# Nanobody mutations against a bacterial germin

Target, bacterial germin: MKIIKNGTQPYIKEQLKDYFTGDVGLDMLFEADEPSNVSFGHVNFMPESRTKWHTHPRGQILIVTSGQGYIQIEGEDKEYIKCGDIVWIDANEKHWHGATKTTKMSHIAIQENKNGNNVTWLEEVSNQEYLL

Starting nanobody (numbered sequentially, like the target): QVQLQESGGGLVQAGGSLRLSCAASGTILSKSNVGWYRQAPGKEREFVATIPPFGFIRYADSVKGRFTISRDNAKNTVYLQMNSLKPEDTAVYYCAVRILGRAGDPYWGQGTQVTVSS

Folding the sequences together gives this model.
Amino acid sequence: MKIIKNGTQPYIKEQLKDYFTGDVGLDMLFEADEPSNVSFGHVNFMPESRTKWHTHPRGQILIVTSGQGYIQIEGEDKEYIKCGDIVWIDANEKHWHGATKTTKMSHIAIQENKNGNNVTWLEEVSNQEYLL
Amino acid sequence: QVQLQESGGGLVQAGGSLRLSCAASGTILSKSNVGWYRQAPGKEREFVATIPPFGFIRYADSVKGRFTISRDNAKNTVYLQMNSLKPEDTAVYYCAVRILGRAGDPYWGQGTQVTVSS
Repeated sequence: MKIIKNGTQPYIKEQLKDYFTGDVGLDMLFEADEPSNVSFGHVNFMPESRTKWHTHPRGQILIVTSGQGYIQIEGEDKEYIKCGDIVWIDANEKHWHGATKTTKMSHIAIQENKNGNNVTWLEEVSNQEYLL
Repeated sequence: QVQLQESGGGLVQAGGSLRLSCAASGTILSKSNVGWYRQAPGKEREFVATIPPFGFIRYADSVKGRFTISRDNAKNTVYLQMNSLKPEDTAVYYCAVRILGRAGDPYWGQGTQVTVSS
């Protein structure tokens, strides 16, 4: 059994600059040992901050832990999400997520590794795309 | 243009050690998910180890405790230290990088042969 105590891990911010737009940080990471392929992150978004477009080879679960945000699947309308919501994103579905214009948002992200990889990062979500 | 160059393969007796290197040009490995994969004769290519730009290093169960992946950012190089080698580790070892902003398959190196004699 492993217990990862909240507040005991380094806050990761600088390493995220290439994958996120705006002020984003990670305060908790976990990766299960085999036979599980699960990985976990707790992500904190400041207003207007967001991921780049990306995909997950085995999908992703988001659990919004505080605040309000958006999620968008490529080719679909942007959707509002808030504290307590759970989002399932299908394998290889191109998407982004982040905070609203005026609120923070935090979520747990859960994804699975496939052949040593759990994500493909793509292009930036422009300000124009974000505001639509 | 992205290029990956593996080196450090060779013939080694069982129980021995080798260190593989993957040097890159045209991309920055510290900003990429970089991995080692291997393919034995008559088998499919299999995952060995990955080092992400952030987060946890991951190993296949078959190599845990024996292999160590590491990165030297100054040299733009990723290493695979292979200890306690076994005949079943015999394969061509490939470096692969998944580059920020590019969809599709990773970039692959040409491979380096590792042969472990019993």

All structures and changes in binding described here were predicted by computer, not measured.

## Round 1: Arg98Ser

Arg98, in the nanobody's CDR3, rested against target Asn117. Its mutation to serine was strongly disfavored by the calculation. The variant could not be placed reliably on the target, possibly because serine was too short to reach that loop.

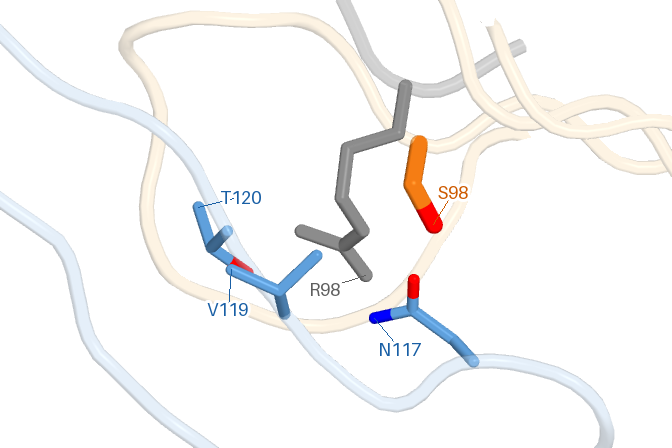
Arg98Ser near target Asn117, Val119 and Thr120, with the old side chain gray, the new one orange and target residues blue. These views use one predicted model apiece and draw its polar contacts as dashes; a bond that most other predictions lack is treated as absent in the text.

## Round 2: Gly55Tyr

Tyrosine replaced CDR2 Gly55, which only grazed target Leu29. The calculation heavily disfavored this mutation and gave no dependable binding mode. A large ring may not have fitted, or the loop may have needed glycine's backbone freedom.

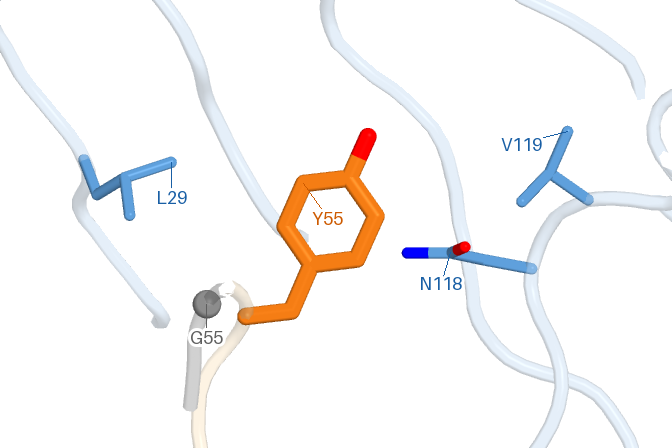
Gly55Tyr with target Leu29, Asn118 and Val119.

## Round 3: Phe54Trp and Leu100Pro

CDR2 Phe54 lay against target Leu16, Tyr19 and Leu26, while CDR3 Leu100 touched target Asp18, Tyr19 and Trp121. Mutating them to tryptophan and proline, respectively, was strongly favored by the calculation, and the double mutant became the parent sequence.

Trp54 kept the phenylalanine's partners and added target Gln15 and Trp121. Pro100 held target Tyr19 and Trp121 but left Asp18. Elsewhere, nanobody Lys31 stopped packing against target Asp18, and nanobody Asn33 lost its hydrogen bond to target Asn117. The larger indole plausibly filled a mostly hydrophobic patch better, and proline may have stiffened CDR3, but their contributions could not be separated.

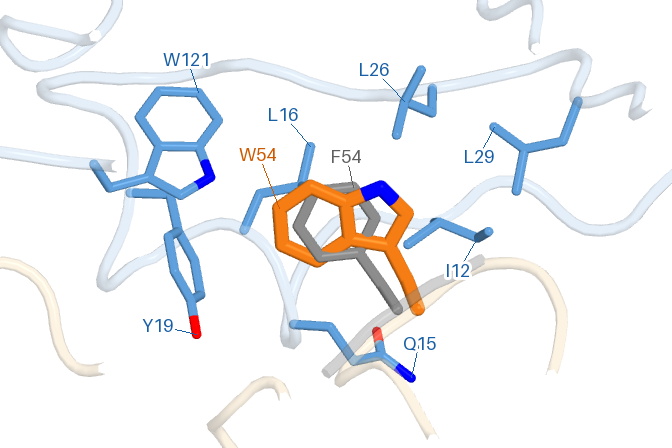
Phe54Trp among target Ile12, Gln15, Leu16, Tyr19, Leu26, Leu29 and Trp121.

## Round 4: Arg102Glu

CDR3 Arg102, in marginal contact with target Leu122, was changed to glutamate. The charge reversal was sharply disfavored, leaving the complex without a trustworthy arrangement. Repulsion from nearby target Glu123 was one possible cause.

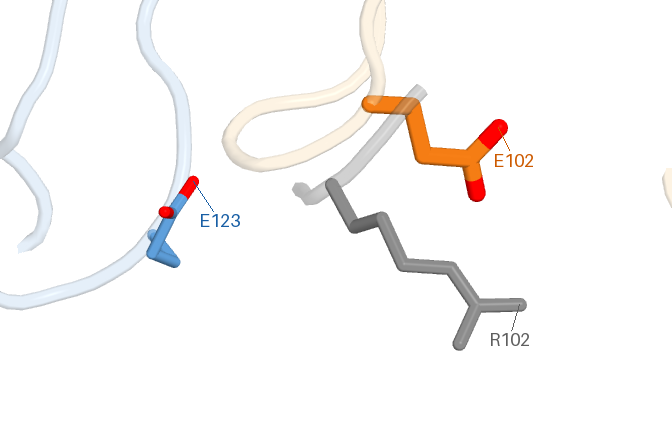
Arg102Glu beside target Glu123.

## Round 5: Thr50Leu

This mutation put leucine in place of CDR2 Thr50, which sat against target Gly116. It was strongly disfavored by the calculation. No reliable complex emerged, suggesting that a longer side chain was hard to accommodate so close to the target backbone.

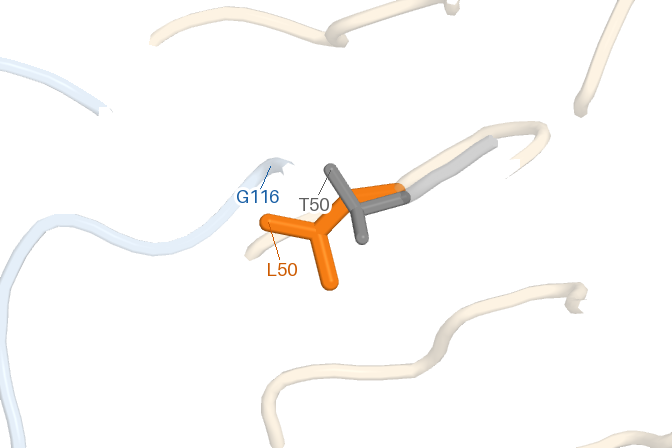
Thr50Leu beside target Gly116.

## Round 6: Gly101Ile

CDR3 Gly101, which shared a backbone hydrogen bond with target Trp121, became isoleucine. The calculation disfavored the mutation by a wide margin, and the nanobody's placement became uncertain. Pairing two backbones requires a close approach, which a branched side chain could have obstructed.

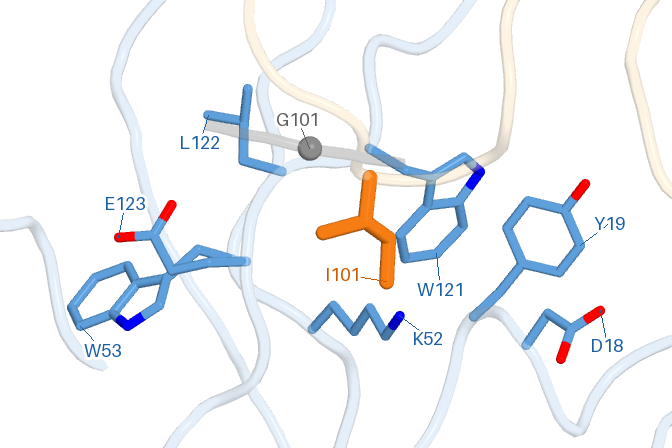
Gly101Ile laid onto the parent's pose, with target Asp18, Tyr19, Lys52, Trp53, Trp121, Leu122 and Glu123.

## Round 7: Asn33Gln

In the parent sequence, CDR1 Asn33 only brushed target Tyr19 and Asn117. Its mutation to glutamine was favored by the calculation and carried forward.

Gln33 formed a hydrogen bond to target Asn117, restoring the link lost in round 3. The extra methylene probably brought the amide within reach. Nanobody Arg102 also gained packing and a salt bridge with target Glu123, although it came near the like charge of target Lys94.

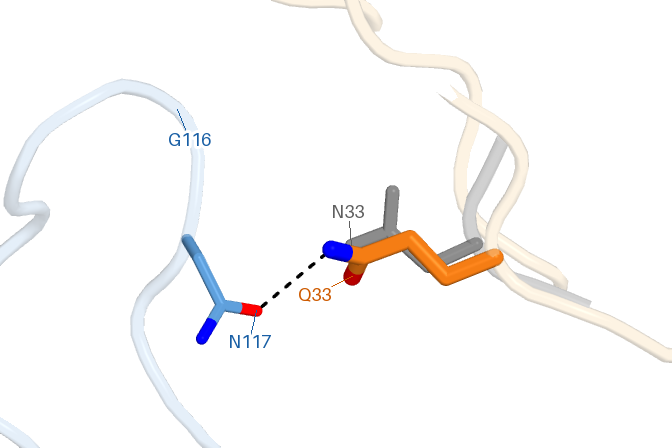
Asn33Gln with target Gly116 and Asn117.

## Round 8: Gly55Pro and Phe56Arg

Two CDR2 neighbors changed together. Gly55, at the edge of target Leu29, became proline, and Phe56, lying across target Leu29, Phe30 and Glu31, became arginine. The pair was heavily disfavored.

Pro55 packed against target Leu29. Arg56 formed a salt bridge with target Glu31 but reached neither Leu29 nor Phe30. Nanobody Lys31 and Pro53 both lost contacts with target Tyr19. The new charge pair apparently did not make up for these losses, though either mutation could have been responsible.

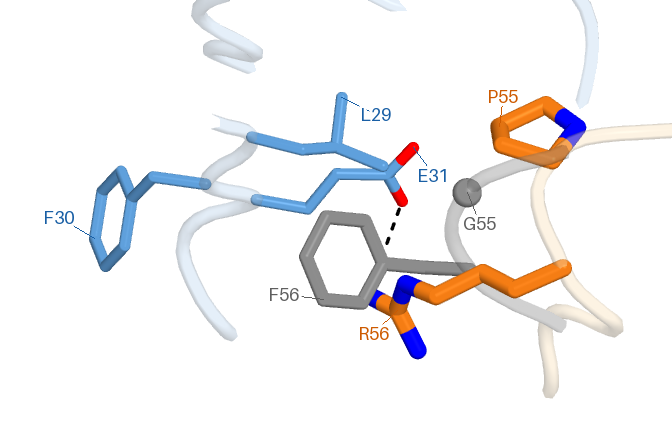
Gly55Pro and Phe56Arg against target Leu29, Phe30 and Glu31.

## Round 9: Phe56Val

Phe56 was next mutated alone, exchanging the ring that covered target Leu29, Phe30 and Glu31 for valine. The calculation strongly disfavored this variant.

Val56 touched only target Glu31. Nanobody Trp54 lost contact with target Phe20, as did Pro100 with target Trp121, although Lys31 regained a salt bridge to target Asp18. Valine was hydrophobic but probably too small to span the strand.

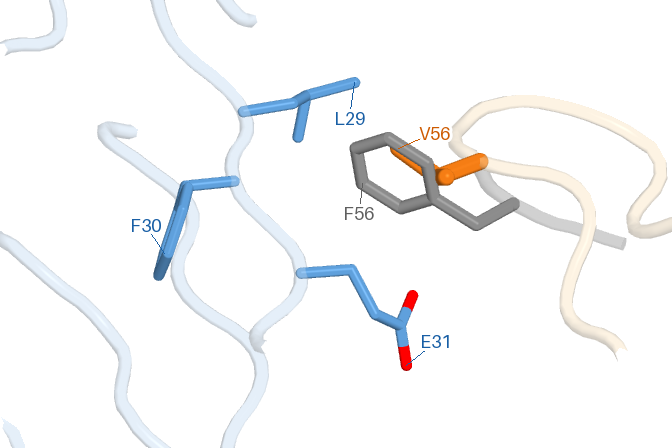
Phe56Val against target Leu29, Phe30 and Glu31.

## Round 10: Thr50Asn

Thr50, now hydrogen-bonded to the backbone of target Gly116, was replaced with asparagine. The result was strongly disfavored relative to the parent sequence.

Asn50 kept that bond, so the local contact did not explain the outcome. Farther away, nanobody Pro100 traded target Trp121 for Asp18, and Arg102 stopped packing against target Glu123. Together with the leucine result, this suggested that threonine's compact shape helped seat the nanobody.

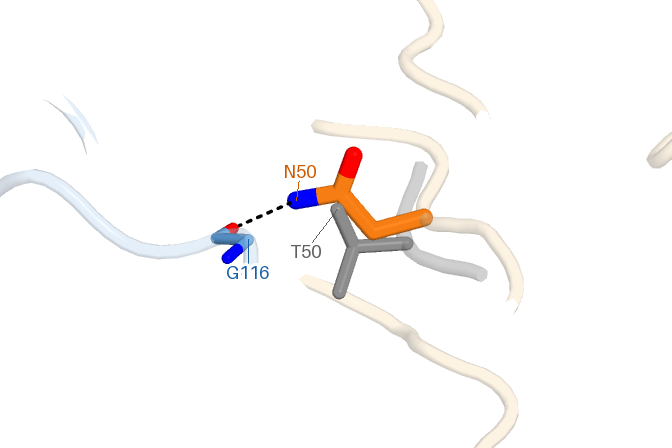
Thr50Asn beside target Gly116.

## Round 11: Lys31Asn

CDR1 Lys31, whose backbone was hydrogen-bonded to target Tyr19, was changed to asparagine. The calculation favored the mutation, making this variant the parent sequence.

Asn31 preserved that bond, lay against target Gln15, and added hydrogen bonds to target Asp18 and the Gln15 backbone. The short amide seemed to suit this polar edge better than a long, flexible lysine. The gain came despite the loss of the backbone bond between nanobody Gly101 and target Trp121.

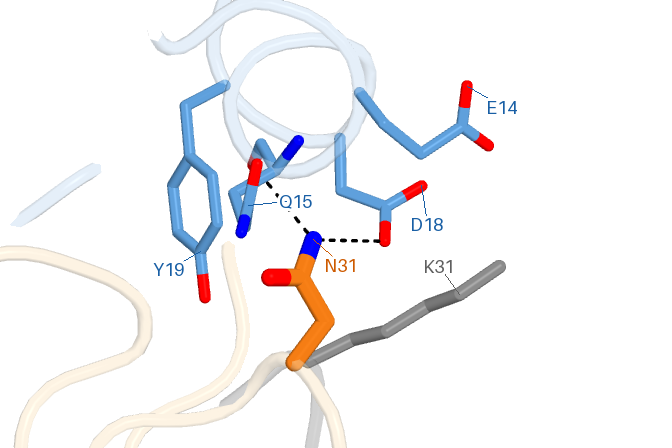
Lys31Asn with target Glu14, Gln15, Asp18 and Tyr19.

## Round 12: Arg102Phe

Phenylalanine was substituted for Arg102, which rested on target Glu123. This mutation was disfavored by a large margin.

The nanobody adopted a different pose, with Phe102 touching target Leu29, Glu31, Ser39 and Phe40 and making a backbone hydrogen bond to target Asn118. The ring may have preferred this more hydrophobic surface at the expense of the established interface.

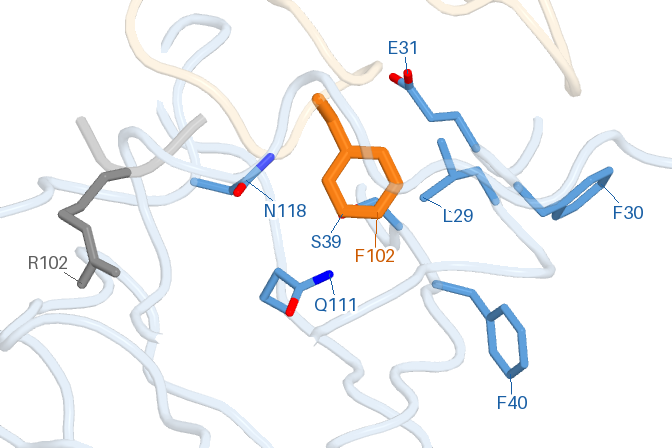
Arg102Phe, with the old binder laid onto the new pose, near target Leu29, Phe30, Glu31, Ser39, Phe40, Gln111 and Asn118.

## Round 13: Gln33Tyr and Trp54Ile

Tyrosine replaced Gln33, the hydrogen-bond partner of target Asn117. Isoleucine replaced Trp54, by then nestled among target Ile12, Gln15, Leu16, Tyr19, Phe20, Leu26, Leu29 and Trp121. The calculation heavily disfavored the combination and could not settle on a binding mode. Isoleucine probably left much of the pocket empty, and tyrosine may have crowded the target loop, but neither was tested alone.

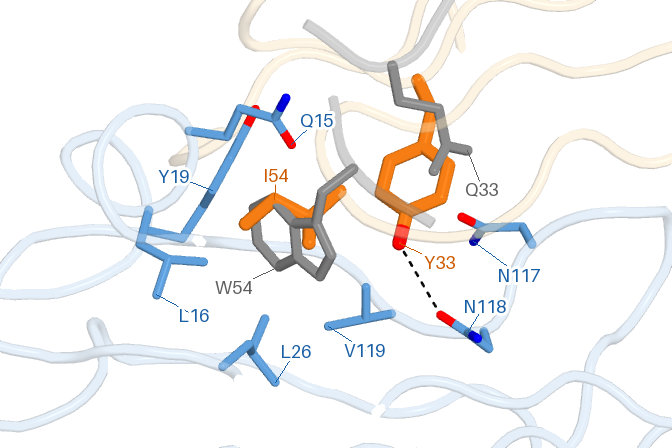
Gln33Tyr and Trp54Ile with target Gln15, Leu16, Tyr19, Leu26, Asn117, Asn118 and Val119.

## Round 14: Pro100Tyr

Pro100, tucked against target Tyr19 and Trp121, was mutated to tyrosine. The change was strongly disfavored, and the predicted docking was unreliable. Both leucine and proline had been accommodated here, so the aromatic ring may simply have been too large.

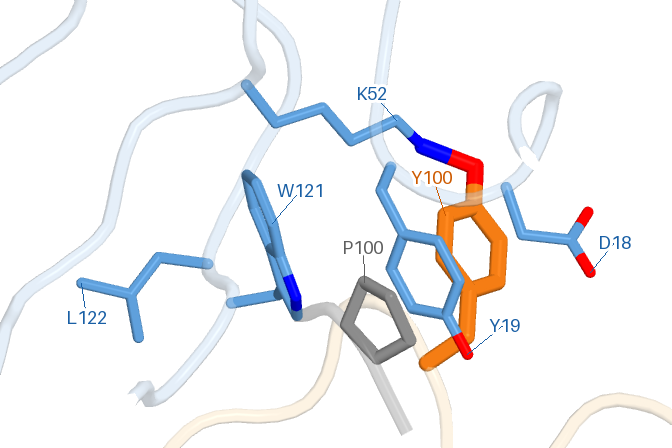
Pro100Tyr with target Asp18, Tyr19, Lys52, Trp121 and Leu122.

## Round 15: Arg102Tyr

Arg102, still against target Glu123 in the parent sequence, was changed to tyrosine. The calculation sharply disfavored it.

The pose changed, as it had with phenylalanine. Tyr102 met target Leu26, Leu29, Phe40, Gly41, Ala109 and Gln111, with a backbone hydrogen bond to target Asn118. All three replacements had removed a positive charge, suggesting that arginine helped orient CDR3 near target Glu123.

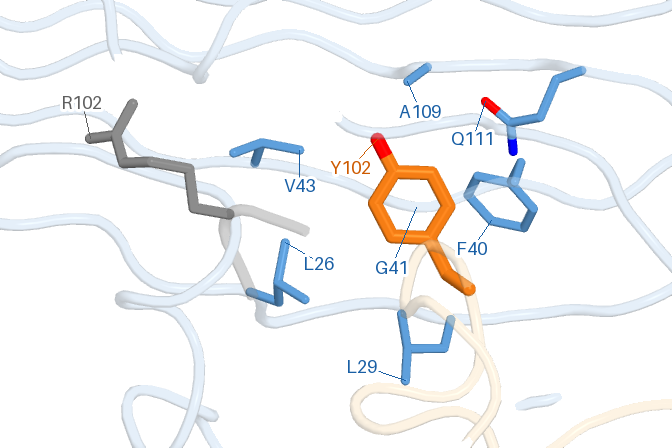
Arg102Tyr, with the old binder laid onto the new pose, near target Leu26, Leu29, Phe40, Gly41, Val43, Ala109 and Gln111.

## Round 16: Phe56Leu

Leucine took the place of Phe56 over target Leu29, Phe30 and Glu31. This mutation was strongly disfavored by the calculation.

Like valine, Leu56 reached only target Glu31. Nanobody Thr50 lost its packing against target Gly116, Pro100 left target Trp121, and a salt bridge between framework Lys64 and target Glu34 disappeared. The broad, flat ring seemed to matter more than hydrophobicity alone.

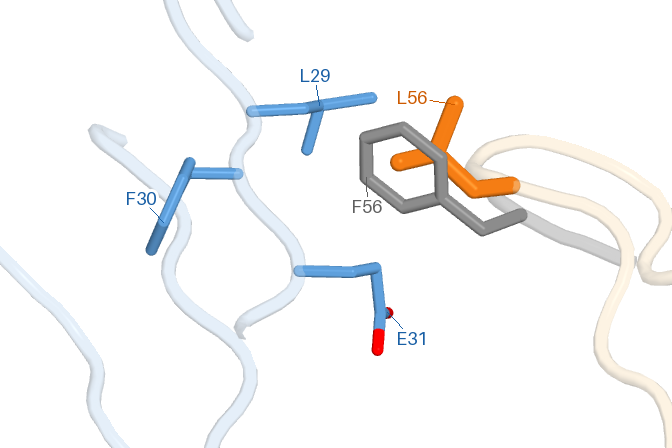
Phe56Leu against target Leu29, Phe30 and Glu31.

## Round 17: Asn31Thr and Arg98Asp

Asn31, hydrogen-bonded to target Gln15, Asp18 and Tyr19, became threonine, while Arg98, against target Asn117, became aspartate. The calculation heavily disfavored the pair and produced no credible complex. Shortening Arg98 had already been costly in round 1 and could have sufficed here, leaving the effect of Thr31 unknown.

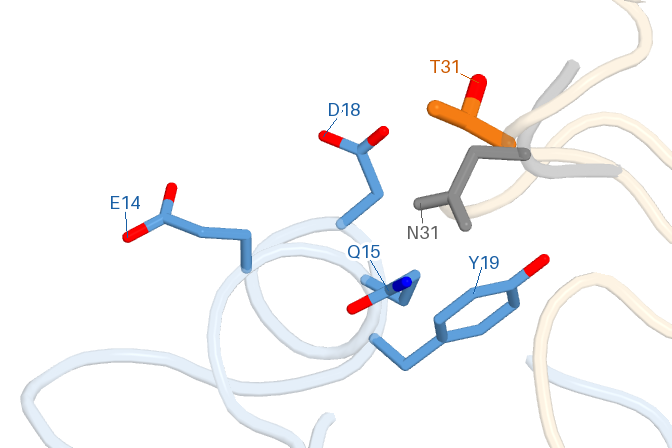
Asn31Thr with target Glu14, Gln15, Asp18 and Tyr19.

## Round 18: Pro53Gly

CDR2 Pro53, which leaned on target Tyr19, was replaced by glycine. The mutation was strongly disfavored, with no well-defined placement on the target. Removing the ring probably cost both that contact and the rigidity that positioned neighboring nanobody Trp54.

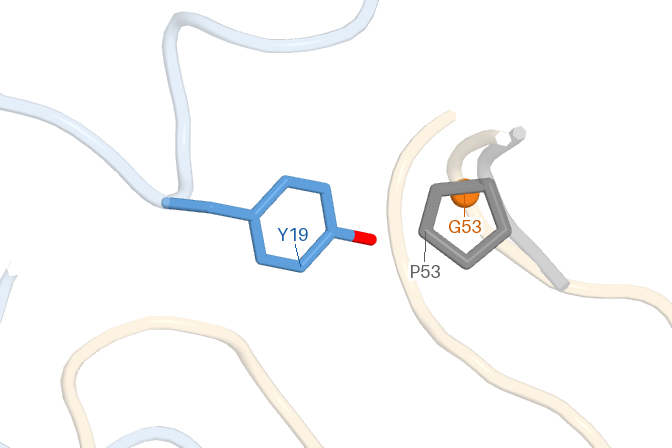
Pro53Gly beside target Tyr19.

## The resulting design

The best design was the parent sequence from round 11, carrying Lys31Asn, Asn33Gln, Phe54Trp and Leu100Pro. The calculation strongly favored it over the starting nanobody and predicted its interface with confidence.

Final sequence: QVQLQESGGGLVQAGGSLRLSCAASGTILSNSQVGWYRQAPGKEREFVATIPPWGFIRYADSVKGRFTISRDNAKNTVYLQMNSLKPEDTAVYYCAVRIPGRAGDPYWGQGTQVTVSS

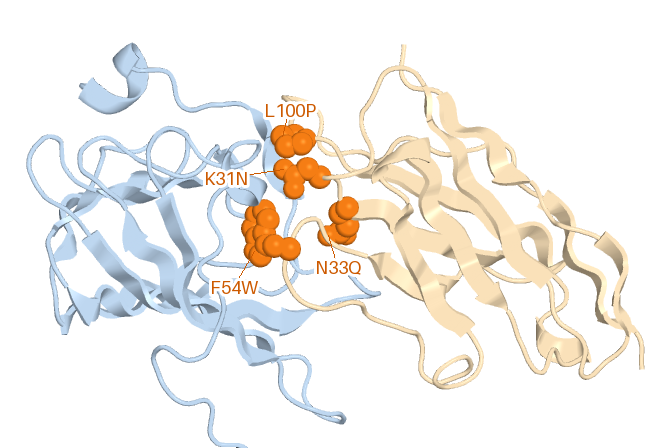
The whole final complex, with the target pale blue, the binder pale orange and side chains that differ from the start as orange spheres.

## What the predictions favored against germin

The predictions favored two aromatic anchors in CDR2: Trp54 in the hydrophobic pocket around target Leu16, Tyr19, Leu26 and Trp121, and Phe56 across target Leu29 to Glu31. Nanobody prolines at 53 and 100 added compact packing against target Tyr19.

Around this core, the predictions favored polar side chains of the right length. Nanobody Asn31 bonded to target Gln15 and Asp18, Gln33 to target Asn117, and Thr50 to the target Gly116 backbone. Arginine was preferred at nanobody positions 98 and 102, against target Asn117 and Glu123. Nanobody Phe47 against target Asn115 and Gly116, and the salt bridges from Arg58 and Lys64 to target Glu31 and Glu34, also supported the modelled interface but were never varied.

The changes to avoid, by these predictions, were added bulk at nanobody Thr50, Gly55, Pro100 or Gly101, the last of which ended up paired with the target Leu122 backbone. Smaller side chains at 53, 56 or 98, and acidic or aromatic ones at 102, were also disfavored.